The target was a bacterial hemerythrin: MKIEWTPDLAVGSPAIDDQHKELFHRVDQLLEACNQGKGRDTVGGLLKFLEEYVVTHFGTEEEYMTRFAYPKMAEHQAQHEQFVQSLAPLKEAFAKEGPGLNLVILTNRIIINWLNAHIRNVDKQLGAFLKDKL

The starting design was a 66-residue minibinder: SELERRLARLSPRLQRGARRRLAEMRAANGGELSKEQADRTADYFIRMYRRAMPDVVEDEERKAAQ

The predicted pose of the binder on its target:
Amino acid sequence: MKIEWTPDLAVGSPAIDDQHKELFHRVDQLLEACNQGKGRDTVGGLLKFLEEYVVTHFGTEEEYMTRFAYPKMAEHQAQHEQFVQSLAPLKEAFAKEGPGLNLVILTNRIIINWLNAHIRNVDKQLGAFLKDKL
Amino acid sequence: SELERRLARLSPRLQRGARRRLAEMRAANGGELSKEQADRTADYFIRMYRRAMPDVVEDEERKAAQ
Repeated sequence: MKIEWTPDLAVGSPAIDDQHKELFHRVDQLLEACNQGKGRDTVGGLLKFLEEYVVTHFGTEEEYMTRFAYPKMAEHQAQHEQFVQSLAPLKEAFAKEGPGLNLVILTNRIIINWLNAHIRNVDKQLGAFLKDKL
Repeated sequence: SELERRLARLSPRLQRGARRRLAEMRAANGGELSKEQADRTADYFIRMYRRAMPDVVEDEERKAAQ
């Protein structure tokens, strides 16, 4: 199944919504490469590509939260840091086994499920807060 | 500037990422960032990149020490 952003995930900030679309696109690229049997270099490059964008995306949200003094900033930042730490078992599986089923399972569990829950439960609150600020 | 000197000391991938992120923020801002905005952008990216990708940073730092 193709992994993609859907309109019910919209948080109401065009910049954040565009970045969420890119995150889903990069996760889809990673999973598609695994499903096509691509080698370690290709899949490893896509994993780095995704990880760098996670940092970029969280940085955009951090800047908005700081600029506008978002009341729940500390809680939001903590979730970002906890997610980054949760990538360790996914990266360990890739280092140990290369591209394969376990990487696909962990990508779904750690990244896709987290993105859906974080966007719906946390980023929508930020998006609502930003609506009258941008 | 102090920011430029700090960026120049970073490992290659971290430096490229931080500079790319600053350029993205300038584009989104429609111009130059204030000193505070630029410092926050770089600081956050560096801290979180090191946390997310310690293996990439450690490998480059190890190669640089050879």

The site was a helical face of the target, with a nonpolar patch at Val55, Phe58 and Val84 beside the small residues Thr56, Gly59 and Thr60. Around these lay glutamates 51, 52, 62, 63 and 81, along with Lys48, Arg67 and Lys91. The binder approached mainly with its second and third helices and the following loop. All structures and binding effects here were model predictions, and experiments might show otherwise.

The first mutant, F45Y with D55E, ranked far better than the start and became the reference. Binder Tyr45 kept the phenylalanine's contact with target Val55 while adding a hydroxyl. Binder Glu55 preserved the salt bridge to target Lys91, although it came near the like charge of Glu51. Target Glu52 exchanged binder Arg20 for Arg13 as its salt-bridge partner. These modest changes did not readily explain so large a gain.

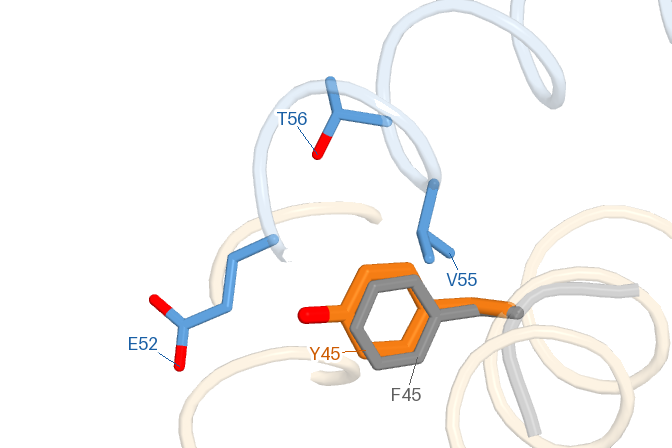
F45Y near target Glu52, Val55 and Thr56, with the old side chain gray, the new one orange and target residues blue. The close-ups each come from a single predicted structure, whose polar contacts are dashed; some don't hold up in repeat predictions, and the text doesn't count them.

With R20A, A28E and A52V, the modelled interface improved again, and this mutant took over as the reference. Binder Val52 retained alanine's backbone hydrogen bond to target Lys91 and added contacts with Glu51, Val55 and Val84, plausibly filling space over the nonpolar patch. Binder Glu28 gained a hydrogen bond to target Tyr64, while position 20 had no stable contact before or after. Either addition could have helped.

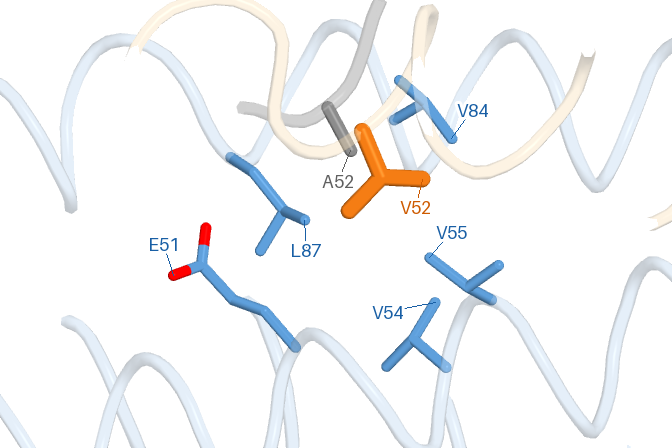
A52V with target Glu51, Val54, Val55, Val84 and Leu87.

Y44R with E55D gave a far poorer predicted binder, for which no reliable pose emerged. Binder Tyr44 had lain across target Gly59, Glu62, Glu63 and Thr66, hydrogen bonding to the threonine. Arginine suited the local charge but probably could not replace a flat ring over the glycine. The shorter Asp55 had reached target Lys91 in the starting design, so I suspected position 44 more.

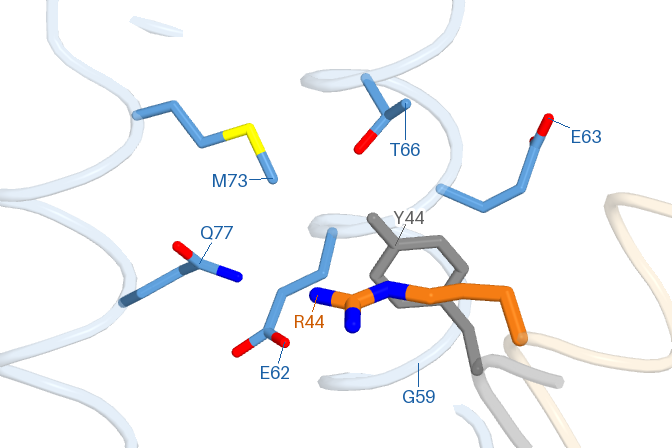
Y44R overlaid on the reference pose, with target Gly59, Glu62, Glu63 and Thr66.

The mutant carrying R21H and M53L ranked higher, and both substitutions were carried into the reference. Binder Arg21 had touched and hydrogen bonded to target Thr60. Histidine gave up that bond but lay against Thr56, Gly59 and Thr60, where small side chains presumably left room for a ring. In the loop, Leu53 kept methionine's contacts with target Lys48, Glu51 and Glu52. Binder Met25 also gained contacts with target Thr60 and Tyr64, and binder Asn29 a hydrogen bond to Arg67, suggesting a closer fit of the second helix.

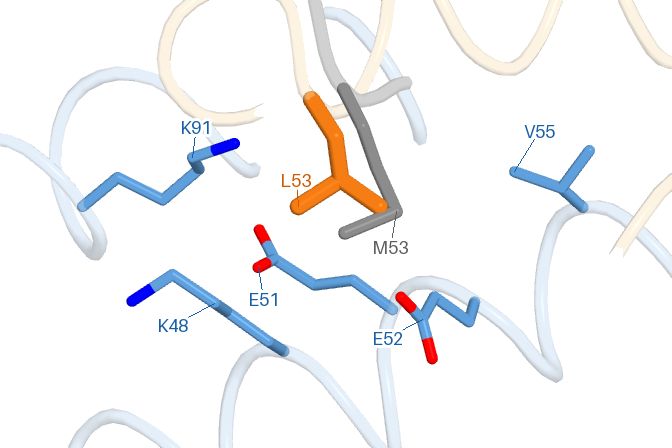
M53L among target Lys48, Glu51, Glu52, Val55 and Lys91.

Combining M48F, V52M and L53N made the modelled interface deteriorate sharply, leaving the binder's placement uncertain. Binder Met48 and Val52 had both touched target Val55, and Leu53 had rested against Lys48, Glu51 and Glu52. Larger residues may have crowded the valine, while asparagine offered little nonpolar surface to those long charged side chains.

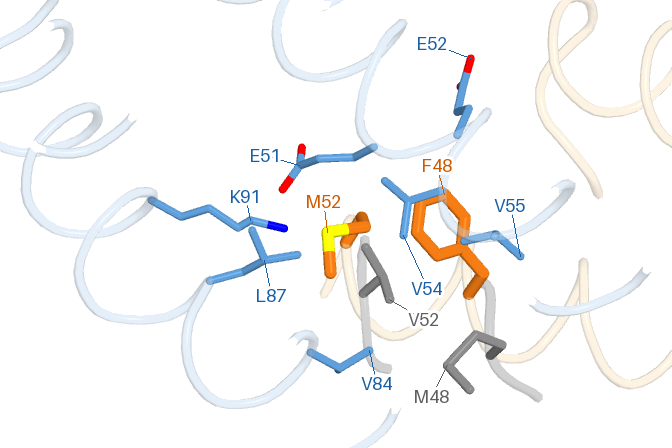
V52M and M48F overlaid on the reference pose, near target Val55, Val84 and Leu87.

E24L with L53Y was expected to be a much weaker binder and had no dependable pose. Leucine could not make binder Glu24's hydrogen bond to target Gln19, and tyrosine may have been too bulky for the space Leu53 occupied beside target Lys48 and Glu51.

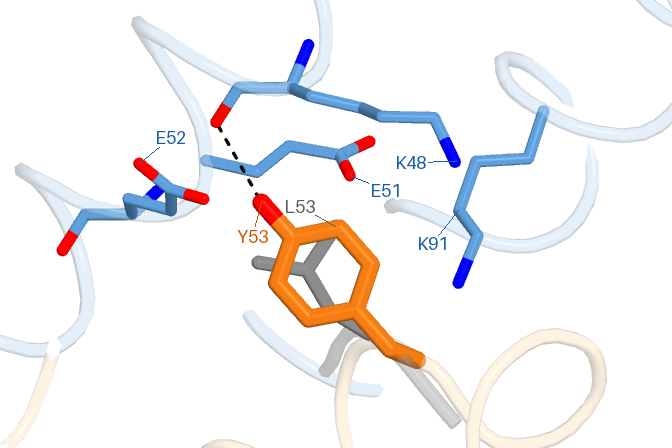
L53Y beside target Lys48, Glu51, Glu52 and Lys91.

H21Y, Y45F and L53I together ranked far lower, again without a trustworthy pose. Each looked conservative, but tyrosine enlarged the binder's ring over target Gly59, and isoleucine moved the branch point of a well-seated leucine. Phenylalanine removed the hydroxyl from binder Tyr45, which in this reference touched target Thr56 as well as Val55. Any of these might have spoiled the fit.

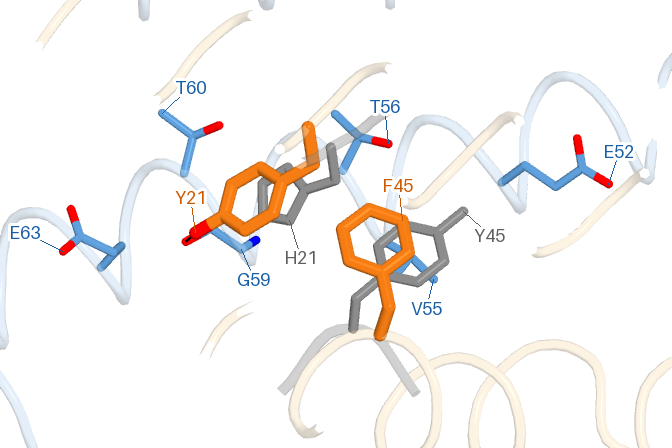
H21Y and Y45F with target Val55, Thr56, Gly59 and Thr60.

A far poorer predicted binder came from Y49R with R51E, and its position on the target was unresolved. Binder Tyr49 had leaned on target Glu52 and hydrogen bonded to it, while binder Arg51 had formed a salt bridge with Glu81. Reversing the latter charge probably turned attraction into repulsion, on top of the lost ring.

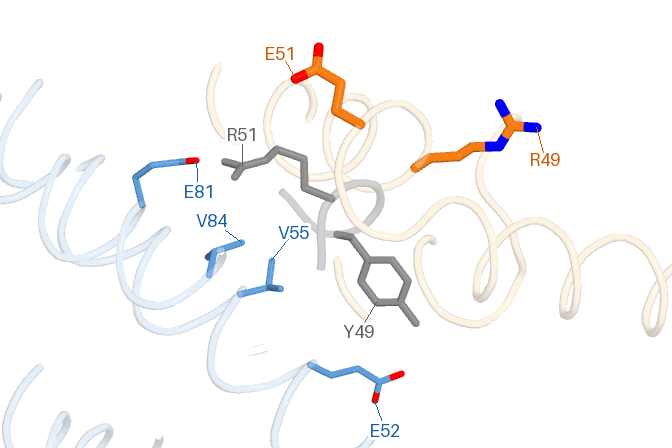
R51E and Y49R overlaid on the reference pose, with target Glu52, Val55, Glu81 and Val84.

The substitutions Q37Y, R40Y and M48Y ranked far worse, with no convincing docked arrangement. Binder Gln37 had only grazed target Glu63 and Arg67, but Arg40 had made a salt bridge to Glu63 and touched Thr66. Tyrosine removed that charge pairing, and at binder position 48 it put a rigid ring where flexible methionine had met target Val55.

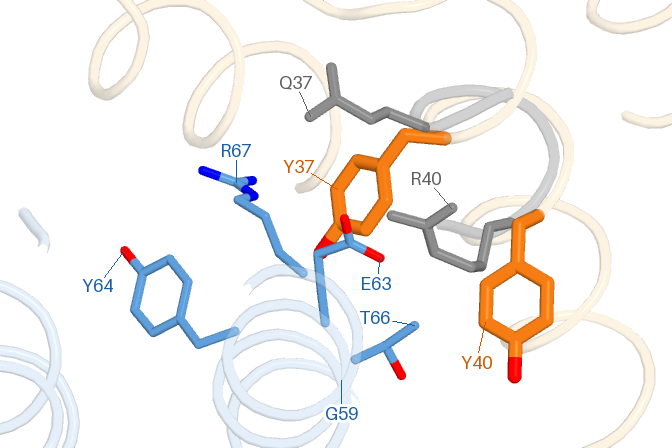
Q37Y and R40Y overlaid on the reference pose, near target Glu63, Thr66 and Arg67.

With E24W, Y45F and Y49D, the modelled interface deteriorated greatly and the binder shifted. Its Trp24 reached target Thr60 and Tyr64, but the hydrogen bond to Gln19 was gone, and binder Met25 lost those same two neighbors. Binder Phe45 touched only target Val55. Binder Asp49 made no lasting contact, perhaps repelled by target Glu52, the tyrosine's former partner. The tryptophan's contacts thus seemed to replace existing ones.

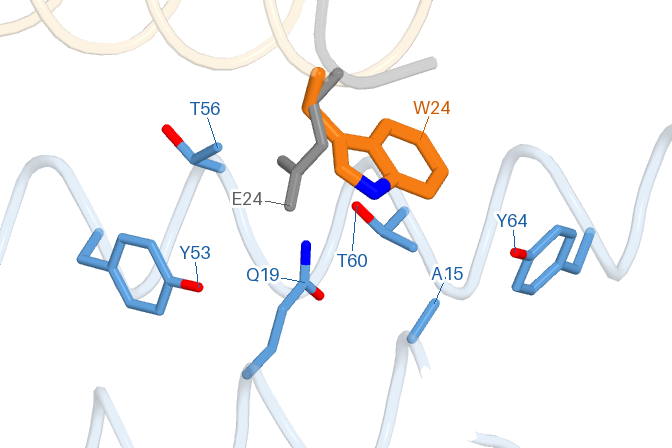
E24W with target Ala15, Gln19, Thr60 and Tyr64.

Y45F paired with V52Q ranked much lower and could not be placed reliably. Glutamine brought a longer, polar side chain to where binder Val52 had met target Val55 and Val84, a likely mismatch. Every mutant restoring binder Phe45 had ranked far lower, though always with other substitutions present.

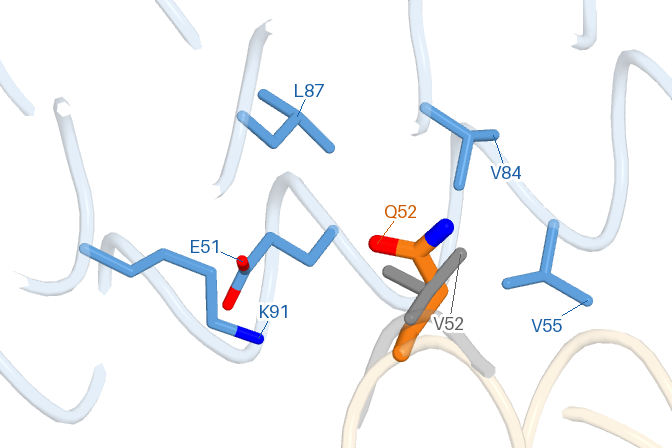
V52Q overlaid on the reference pose, with target Glu51, Val55, Val84, Leu87 and Lys91.

The mutant with M48R, L53A and E55D was expected to be a far weaker binder, and its pose was undetermined. It put a charge where binder Met48 had touched target Val55, removed most of the side chain at 53, and shortened the acid paired with target Lys91. Lost nonpolar contact seemed the likeliest cause.

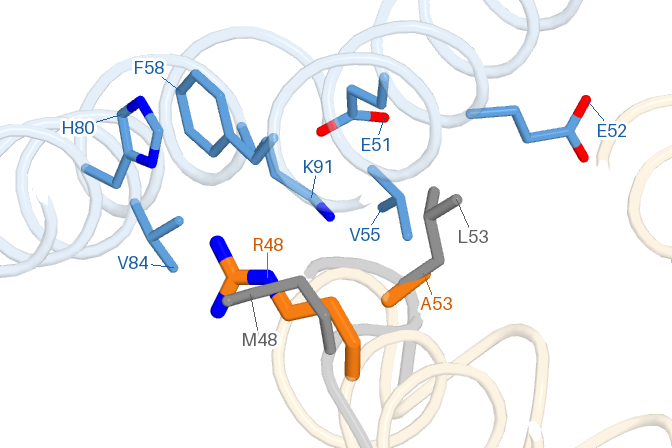
M48R and L53A overlaid on the reference pose, near target Glu51, Glu52, Val55 and Phe58.

Y44F, R51A and V56T ranked far worse. Binder Phe44 still covered target Phe58, Gly59 and Glu62, but lacked the tyrosine's hydrogen bond to Glu62. Binder Ala51 lost the salt bridge to target Glu81 and merely brushed Val84, while binder Thr56 did not maintain valine's contact with target Lys48. A new contact between binder Met48 and target Phe58 evidently did not compensate.

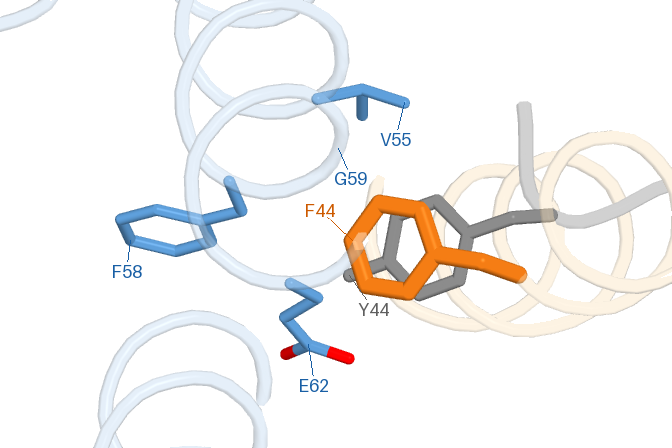
Y44F with target Val55, Phe58, Gly59 and Glu62.

Y49R with L53M gave a poorer predicted binder in a shifted pose. Binder Arg49 met target Val55 instead of pairing with Glu52, and Met53 kept leucine's contacts while adding Val55. Binder His21 left target Thr56 and Gly59, and binder Arg13 approached the like charge of target Arg26. Since methionine had been accommodated at 53 earlier, the loss of Tyr49 was the stronger suspect.

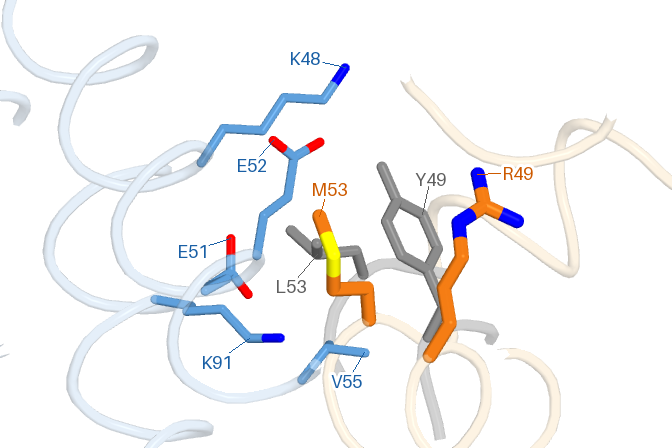
L53M and Y49R with target Lys48, Glu51, Glu52, Val55 and Lys91.

For Y44F with L53F, the modelled interface deteriorated markedly. The binder moved, and its Phe44 left target Phe58 and Gly59 for Glu62, Glu63 and Thr66, without a hydrogen bond. Binder Phe53 kept leucine's partners, but Met25 lost target Thr60 and Tyr64. Because Phe44 had stayed put in the other Y44F mutant, the larger ring at 53 may have driven the shift.

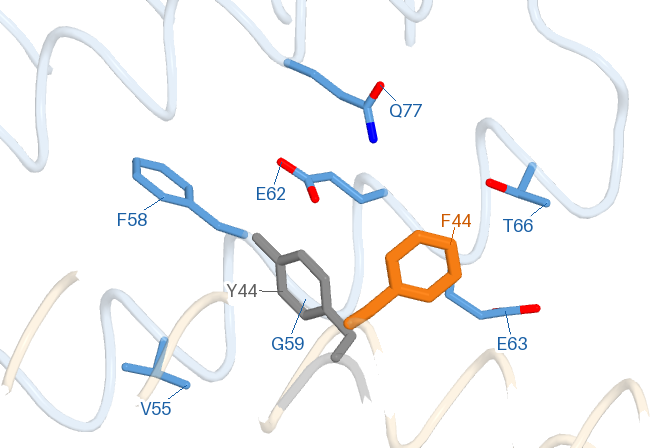
Y44F near target Phe58, Gly59, Glu62, Glu63 and Thr66.

M25S with Y49N also ranked far lower. Binder Met25 had spanned target Thr60, Glu63 and Tyr64, and Tyr49 had held Glu52, whereas neither shorter, polar replacement kept a stable contact. The pose shifted, and binder Asn29 lost its hydrogen bond to target Arg67, as though both helices had lost support.

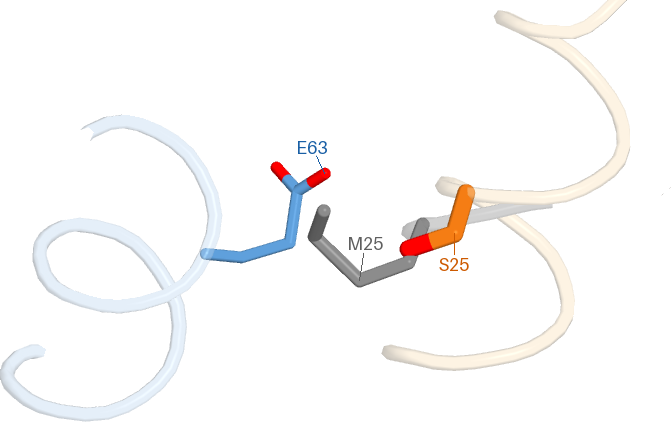
M25S beside target Glu63, with the reference binder overlaid on the mutant's pose.

The best design overall was the R21H and M53L mutant, which also carried F45Y, D55E, R20A, A28E and A52V. It ranked far better than the start, with a confidently predicted interface: SELERRLARLSPRLQRGARAHLAEMRAENGGELSKEQADRTADYYIRMYRRVLPEVVEDEERKAAQ

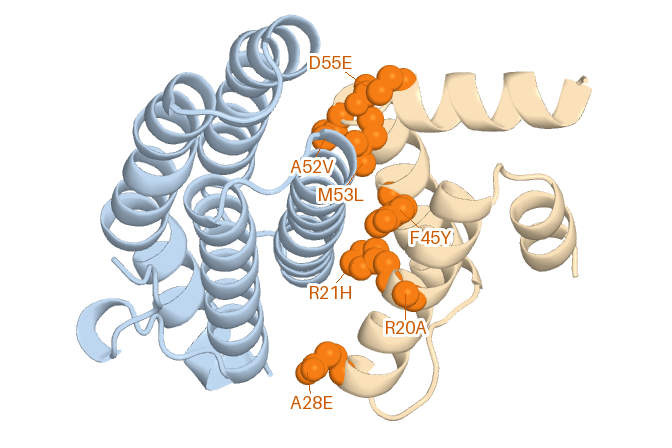
The final complex, with the target pale blue, the binder pale orange and side chains differing from the start as orange spheres.

The predictions favored covering target Val55 and its surroundings with moderately sized nonpolar side chains at binder Met48, Val52 and Leu53. On the second helix, they favored the compact ring of His21 over target Thr56, Gly59 and Thr60, with Met25 reaching Tyr64. Binder tyrosines suited the mixed surface, with Tyr45 against target Val55 and Thr56, and Tyr44 and Tyr49 hydrogen bonding to Glu62 and Glu52. At the rim, binder Arg13, Arg40 and Arg51 paired with target Glu52, Glu63 and Glu81, binder Glu55 with Lys91, and binder Glu24 with Gln19.

The predictions disfavored mutants that put bulky rings or polar groups at binder positions 48, 52 and 53, shortened Met25, replaced the three tyrosines, or removed the rim's salt bridges. Since every mutant combined substitutions, these preferences were inferred from patterns, and none was established for a single position.